Nanobody design against an XRE transcriptional regulator

The target was a transcriptional regulator of the XRE family of DNA-binding proteins, and the binder was a 118-residue nanobody. All structures and binding effects described here were computed, not measured.

Target sequence: MTLKDFRIISGIKAKKIAEILGISRAQLNNLEKGIYRLSKLKIEKLCEVYSVKEEDILQAWEESKDEQLRKRIK

Starting nanobody: EVQLVESGGGLVQPGGSLTLSCAASGFTFSDLIMAWYRQAPGKKRELVAGISTSGSTYYMDSVKGRFTISRDNAKNSVYLQMNSLRAEDTAVYYCAALFDDDEKDNYWGQGTLVTVSS

The predicted pose of the binder on its target:
């Protein structure tokens, strides 16, 4: 599951997640693509909001980066 | 329009198994995340398992190792294999198709009842 996948499955609107993280909607998009570093504070907030463990968020961020890399290579 | 039809629910003893199926129509199935939710009487609906467009899966802690979600894009279907069923698994189970669009509502099936009782 990517970070974007977890947001979709949570049912929470993208605008609301961006507000919770204190970033813009565009910054959220870049975060979910794995372009921006995922800070400890943001990891904690996402765990709480998505009701998942830190290891799930870290793996999702790595999968988000891998997905973007595969798109660029192909 | 979208239709989601769940099937496979029923009465089963503790420790038993059931396979739930969800047949989808009216949309490009491969483009959406699919999930199973459940709702017991007097409780809020909760996410049980999800499967992404790439086949990546997620499970709530209480069902990990017992339930398996899968999808068959050729048949426009999603499945939930439920093993080692417990009384607390008793609920109406709903299939959902989930959008990445703040302005669209997700699609829900009608639900299928699973009862785990001696």
């Amino acid at each position: 599951m990517t970070l974007k996948d977890f947001r979709i499955i949570s049912g929470i609107k993208a605008k609301k997640i961006a507000e919770i993280l204190g970033i813009s909607r565009a910054q959220l998009n870049n975060l979910e693509k794995g372009i921006y570093r995922l800070s400890k504070l943001k990891i904690e907030k996402l765990c709480e909001v998505y009701s998942v463990k830190e290891e799930d968020i870290l793996q999702a961020w790595e999968e988000s980066k891998d997905e973007q890399l595969r798109k660029r290579i192909k | 329009e979208v239709q989601l039809v769940e099937s496979g629910g029923g009465l089963v003893q503790p420790g038993g198994s059931l396979t739930l199926s969800c047949a989808a129509s009216g949309f490009t199935f491969s483009d959406l995340i699919m999930a199973w939710y459940r709702q017991a009487p007097g409780k809020k609906r909760e996410l049980v398992a999800g499967i992404s467009t790439s086949g990546s899966t997620y499970y709530m802690d209480s069902v990990k190792g017992r339930f398996t979600i899968s999808r068959d894009n050729a048949k426009n279907s999603v499945y939930l294999q439920m093993n080692s069923l417990r009384a607390e698994d008793t609920a109406v189970y709903y299939c959902a198709a989930l959008f990445d669009d703040d302005e669209k509502d997700n699609y829900w099936g009608q639900g299928t009842l699973v009862t785990v009782s001696s």

The site centred on a target helix carrying hydrophobic F6, I8 and I9 among charged K4, D5 and R7, with loop residues M1, K13, V52 and K53 nearby. The nanobody began with I33, L47 and L98 against the two isoleucines, CDR2 by the target's M1 and F6, and an acidic CDR3 reaching toward its K4 and K13. Numbering is sequential along each chain and follows no antibody scheme. Each round tested one mutation against the baseline, the best design so far.

In round 1, S to Y at position 52 appeared to impair predicted binding. This CDR2 serine had rested against the target's M1, and the variant could not be placed reliably, perhaps because the ring lacked room.

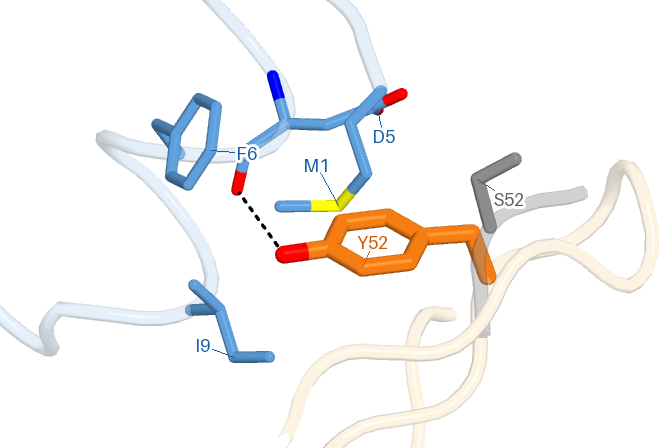
S to Y at position 52, with the old side chain gray, the new one orange, and target M1, D5, F6 and I9 blue. Only one of the repeated predictions is pictured each time, with dashes for its possible hydrogen bonds; some don't hold up in repeat predictions, and the text doesn't count them.

In round 2, I to N at position 33 was predicted to be roughly neutral, and the baseline stayed. The CDR1 isoleucine had lain against target D5, I8 and I9, whereas asparagine only grazed D5 and I9, suggesting that the original packing contributed little.

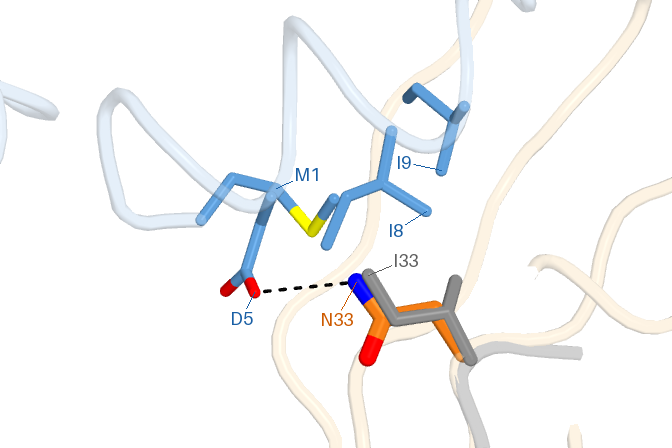
I to N at position 33, with target M1, D5, I8 and I9.

Round 3 tried D to V at position 100: no real change in predicted binding, so it was not kept. Valine still touched target K4 and I8 but gave up the salt bridges to K4 and R7, and binder D102 lost contacts with target K13 and A14. A new hydrogen bond from binder S56 to target E63 may have compensated.

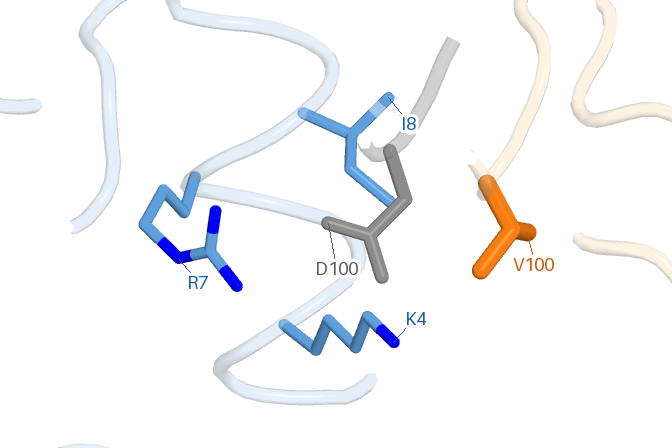
D to V at position 100, with target K4, R7 and I8.

In round 4, E to D at position 103 appeared to have little effect on predicted binding and was set aside. Glutamate had only brushed target K13, and the shorter aspartate made no lasting contact. Binder S56 again bonded to target E63.

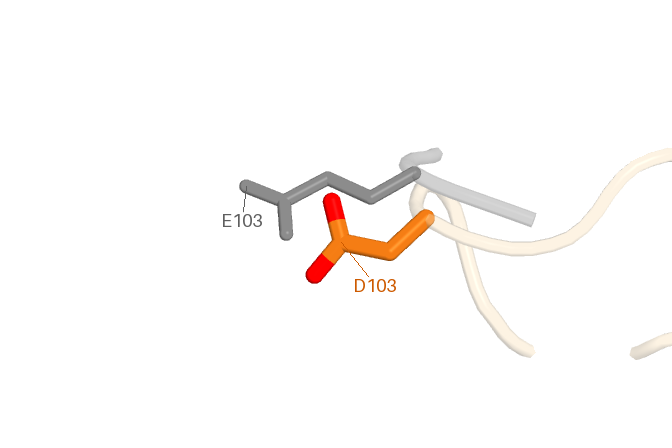
E to D at position 103, with no target residue close enough to show.

In round 5, Y to W at position 58 was computed to be about neutral and was not adopted. Tyrosine had leaned on target F6 and V52. The larger ring kept F6, exchanged V52 for M1 and D56, and hydrogen-bonded to D56, while binder S52 lost its contact with M1. The gains and losses plausibly cancelled.

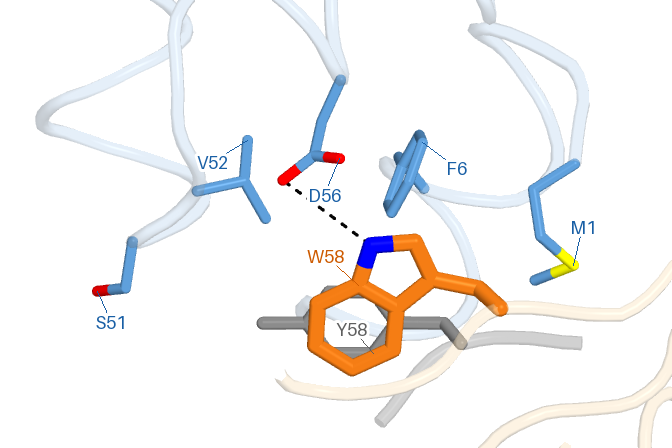
Y to W at position 58, with target M1, F6, V52 and D56.

Round 6 tried I to P at position 33: a better predicted binder, and the new baseline. Of isoleucine's three target partners, proline kept only I8, but CDR3 contacts shifted. The backbones of binder F99 and D101 gained hydrogen bonds to target K13, while binder D102 lost its own and moved its packing from target K13 and A14 to K15. The rigid proline may have favored this arrangement indirectly.

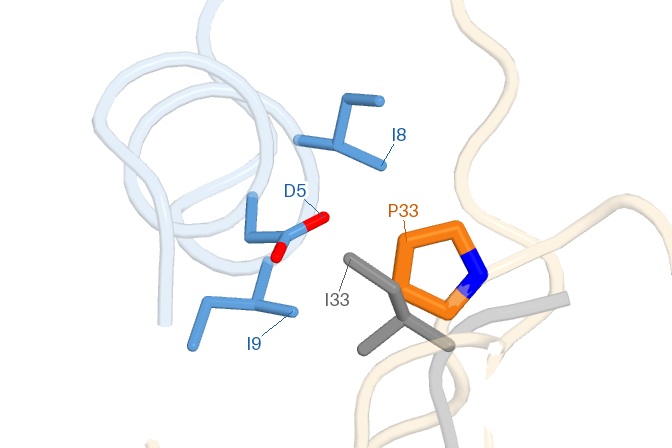
I to P at position 33, with target D5, I8 and I9.

In round 7, K to G at position 104 appeared to impair predicted binding severely. The lysine's backbone had hydrogen-bonded to target K13, and the variant had no dependable bound structure. Glycine can make the same bond, so added flexibility in CDR3 was a possible cause.

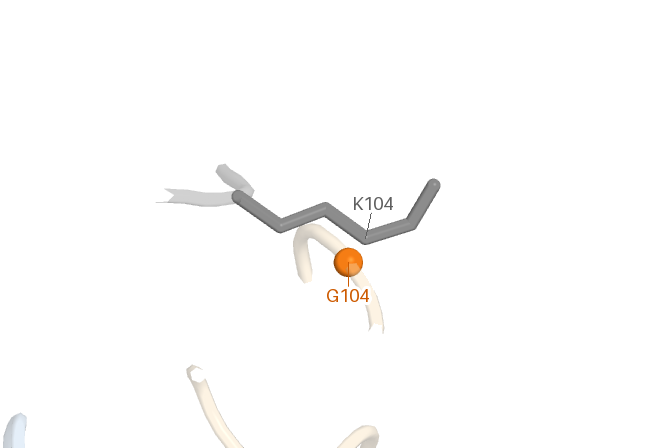
K to G at position 104, with no target residue near enough to draw.

In round 8, Y to V at position 58 was predicted to be detrimental relative to the baseline. Valine touched target M1, F6 and I9 but no longer V52. Since tryptophan had been tolerated, the position seemed to prefer a large aromatic side chain.

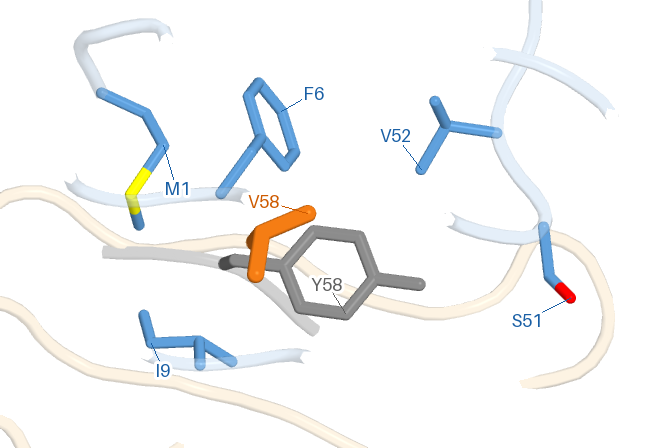
Y to V at position 58, with target M1, F6, I9 and V52.

Round 9 tried F to Q at position 99: a worse binder in the prediction. The backbone hydrogen bond to target K13 faded to a marginal contact, suggesting that the phenyl ring had helped position the CDR3 main chain.

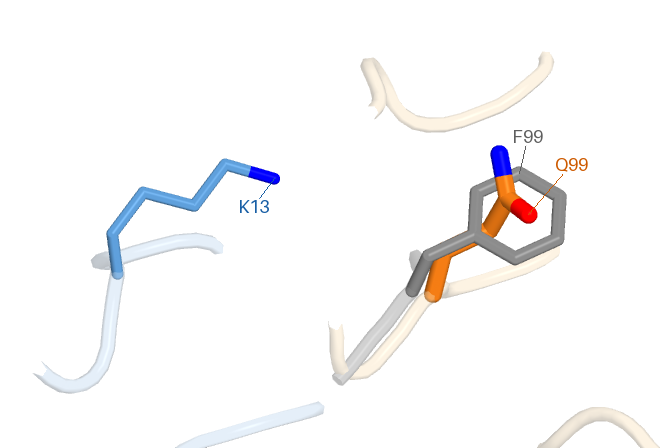
F to Q at position 99, with target K13.

In round 10, A to V at position 35 appeared to weaken modelled binding. Both residues sat against target I9, so the contacts did not explain the loss, though the branched valine may have been too bulky.

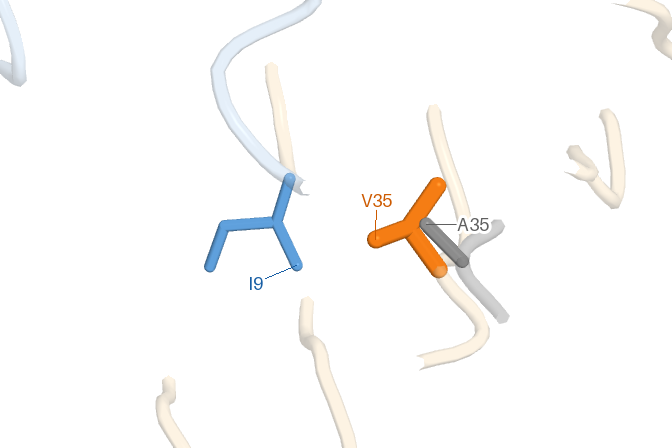
A to V at position 35, with target I9.

In round 11, P to V at position 33 was computed to be detrimental. Valine touched target I9 as well as I8, but hydrogen bonds from binder F99 to target K13 and from binder N106 to target G11 disappeared. Proline's apparent influence on CDR3 seemed to matter more than extra local packing.

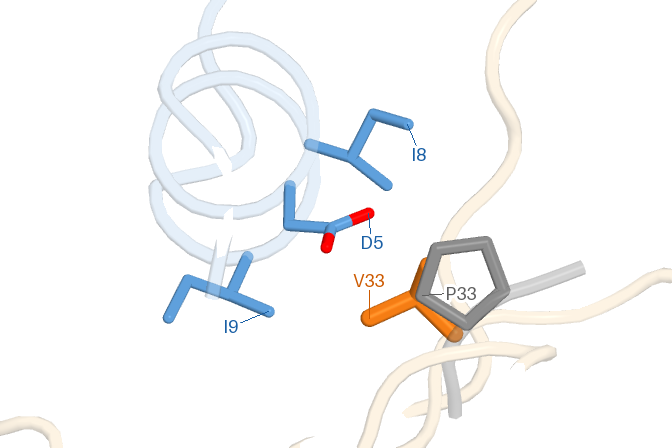
P to V at position 33, with target D5, I8 and I9.

Round 12 tried M to E at position 34: a better predicted binder, carried forward alongside P33. Either residue only skimmed target I9. Elsewhere, binder S56 gained a hydrogen bond to target E63, and binder Y58 met target D56. The benefit was probably indirect, and the E63 bond had appeared before without any improvement.

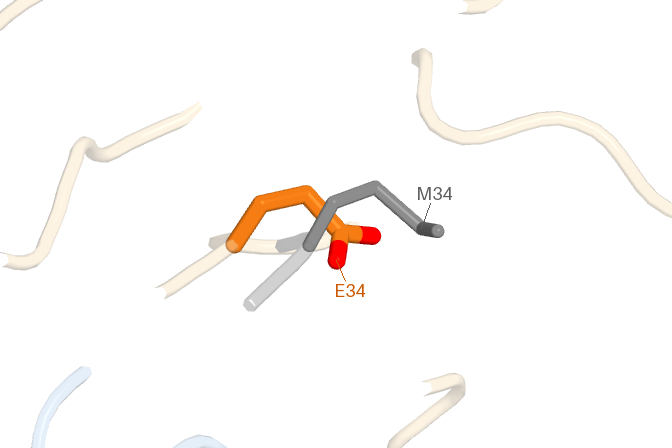
M to E at position 34, with no target residue close enough to show.

In round 13, D to G at position 101 appeared to impair predicted binding greatly. The backbone bond to target K13 survived, yet binder P33 lost target D5 and I9, and binder Y58 lost target D56. A looser CDR3 may have changed how the whole nanobody sat.

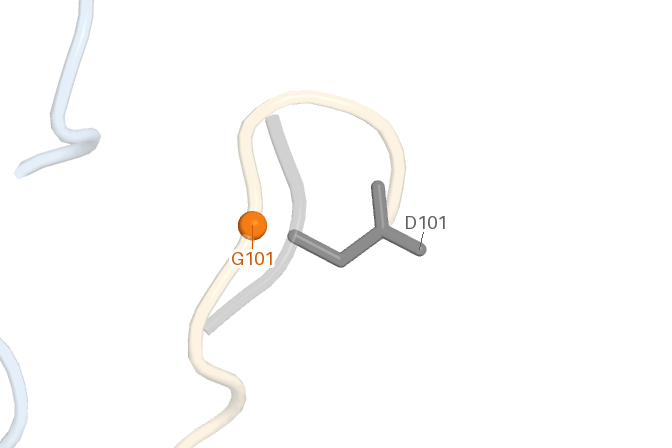
D to G at position 101, with no target residue near enough to draw.

In round 14, L to M at position 98 was predicted to be beneficial and joined the baseline. Leucine had contacted target I8 and I9, whereas methionine contacted I8 and G11. Its longer, unbranched chain may have fitted better where the helix gave way to a loop.

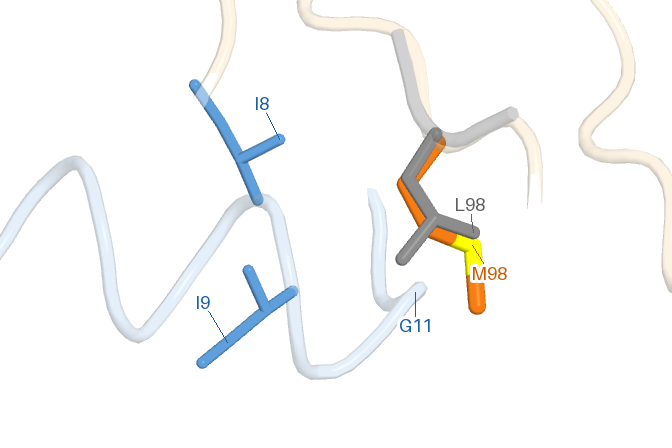
L to M at position 98, with target I8, I9 and G11.

Round 15 tried P to T at position 33: a far worse predicted binder. In this baseline proline touched target D5, I8 and I9, and threonine kept only the isoleucines. Binder A35 lost target I9, binder S56 lost target E63, and binder Y58 traded target D56 for M1. Such scattered changes again suggested a positioning role for proline.

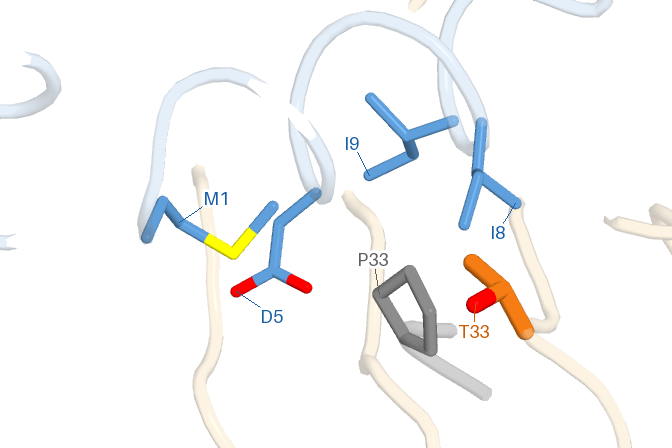
P to T at position 33, with target M1, D5, I8 and I9.

In round 16, P to D at position 33 appeared to damage predicted binding badly, and no trustworthy complex emerged. Besides removing the ring, the mutation would have put a negative charge beside the target's acidic D5 and nonpolar I8 and I9, probably a poor match for both.

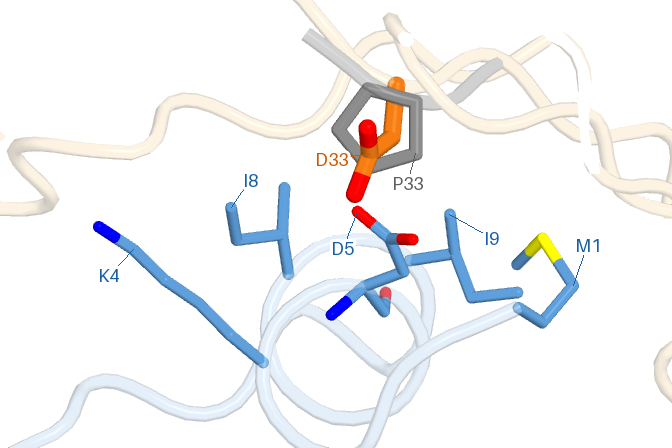
P to D at position 33, laid onto the earlier design's pose, with target M1, K4, D5, I8 and I9.

In round 17, F to M at position 99 was predicted to be strongly detrimental. The backbone bond to target K13 was lost, as were contacts from binder P33 to target D5 and I9 and from binder A35 to I9. Binder Y37 gained a hydrogen bond to target S10, and binder Y58 reached I9, evidently without making up the difference. Hydrophobicity alone did not seem to replace the ring.

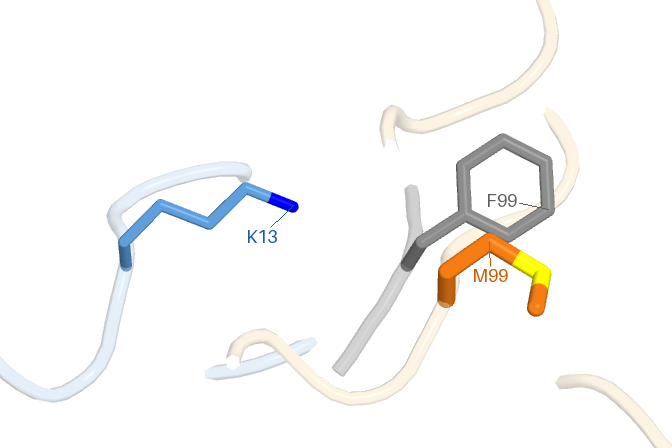
F to M at position 99, with target K13.

The best design came from round 14 and combined I to P at position 33, M to E at position 34 and L to M at position 98. It was predicted to bind far better than the start, with a confidently modelled interface.

Final nanobody: EVQLVESGGGLVQPGGSLTLSCAASGFTFSDLPEAWYRQAPGKKRELVAGISTSGSTYYMDSVKGRFTISRDNAKNSVYLQMNSLRAEDTAVYYCAAMFDDDEKDNYWGQGTLVTVSS

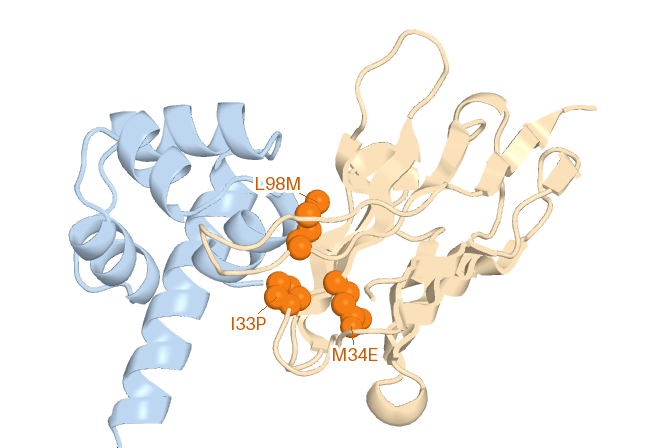
The final complex, with the target pale blue, the binder pale orange and the side chains that differ from the start as orange spheres.

Overall, the predictions favored a binder that covered target I8 and I9 with proline at 33, a small alanine at 35, Y37, L47 and methionine at 98, and set an aromatic residue at 58 against target F6. Glutamate at 34 helped despite little direct contact. In CDR3 they favored phenylalanine at 99 and a loop that held target K13 through the backbones of 99, 101 and 104. Binder D61 and D100 paired with basic target residues, although the charge at 100 was dispensable in the starting design. The predictions disfavored glycine at 101 or 104, extra bulk at 35 or 52, loss of the ring at 58 or 99, and every tested replacement of proline at 33.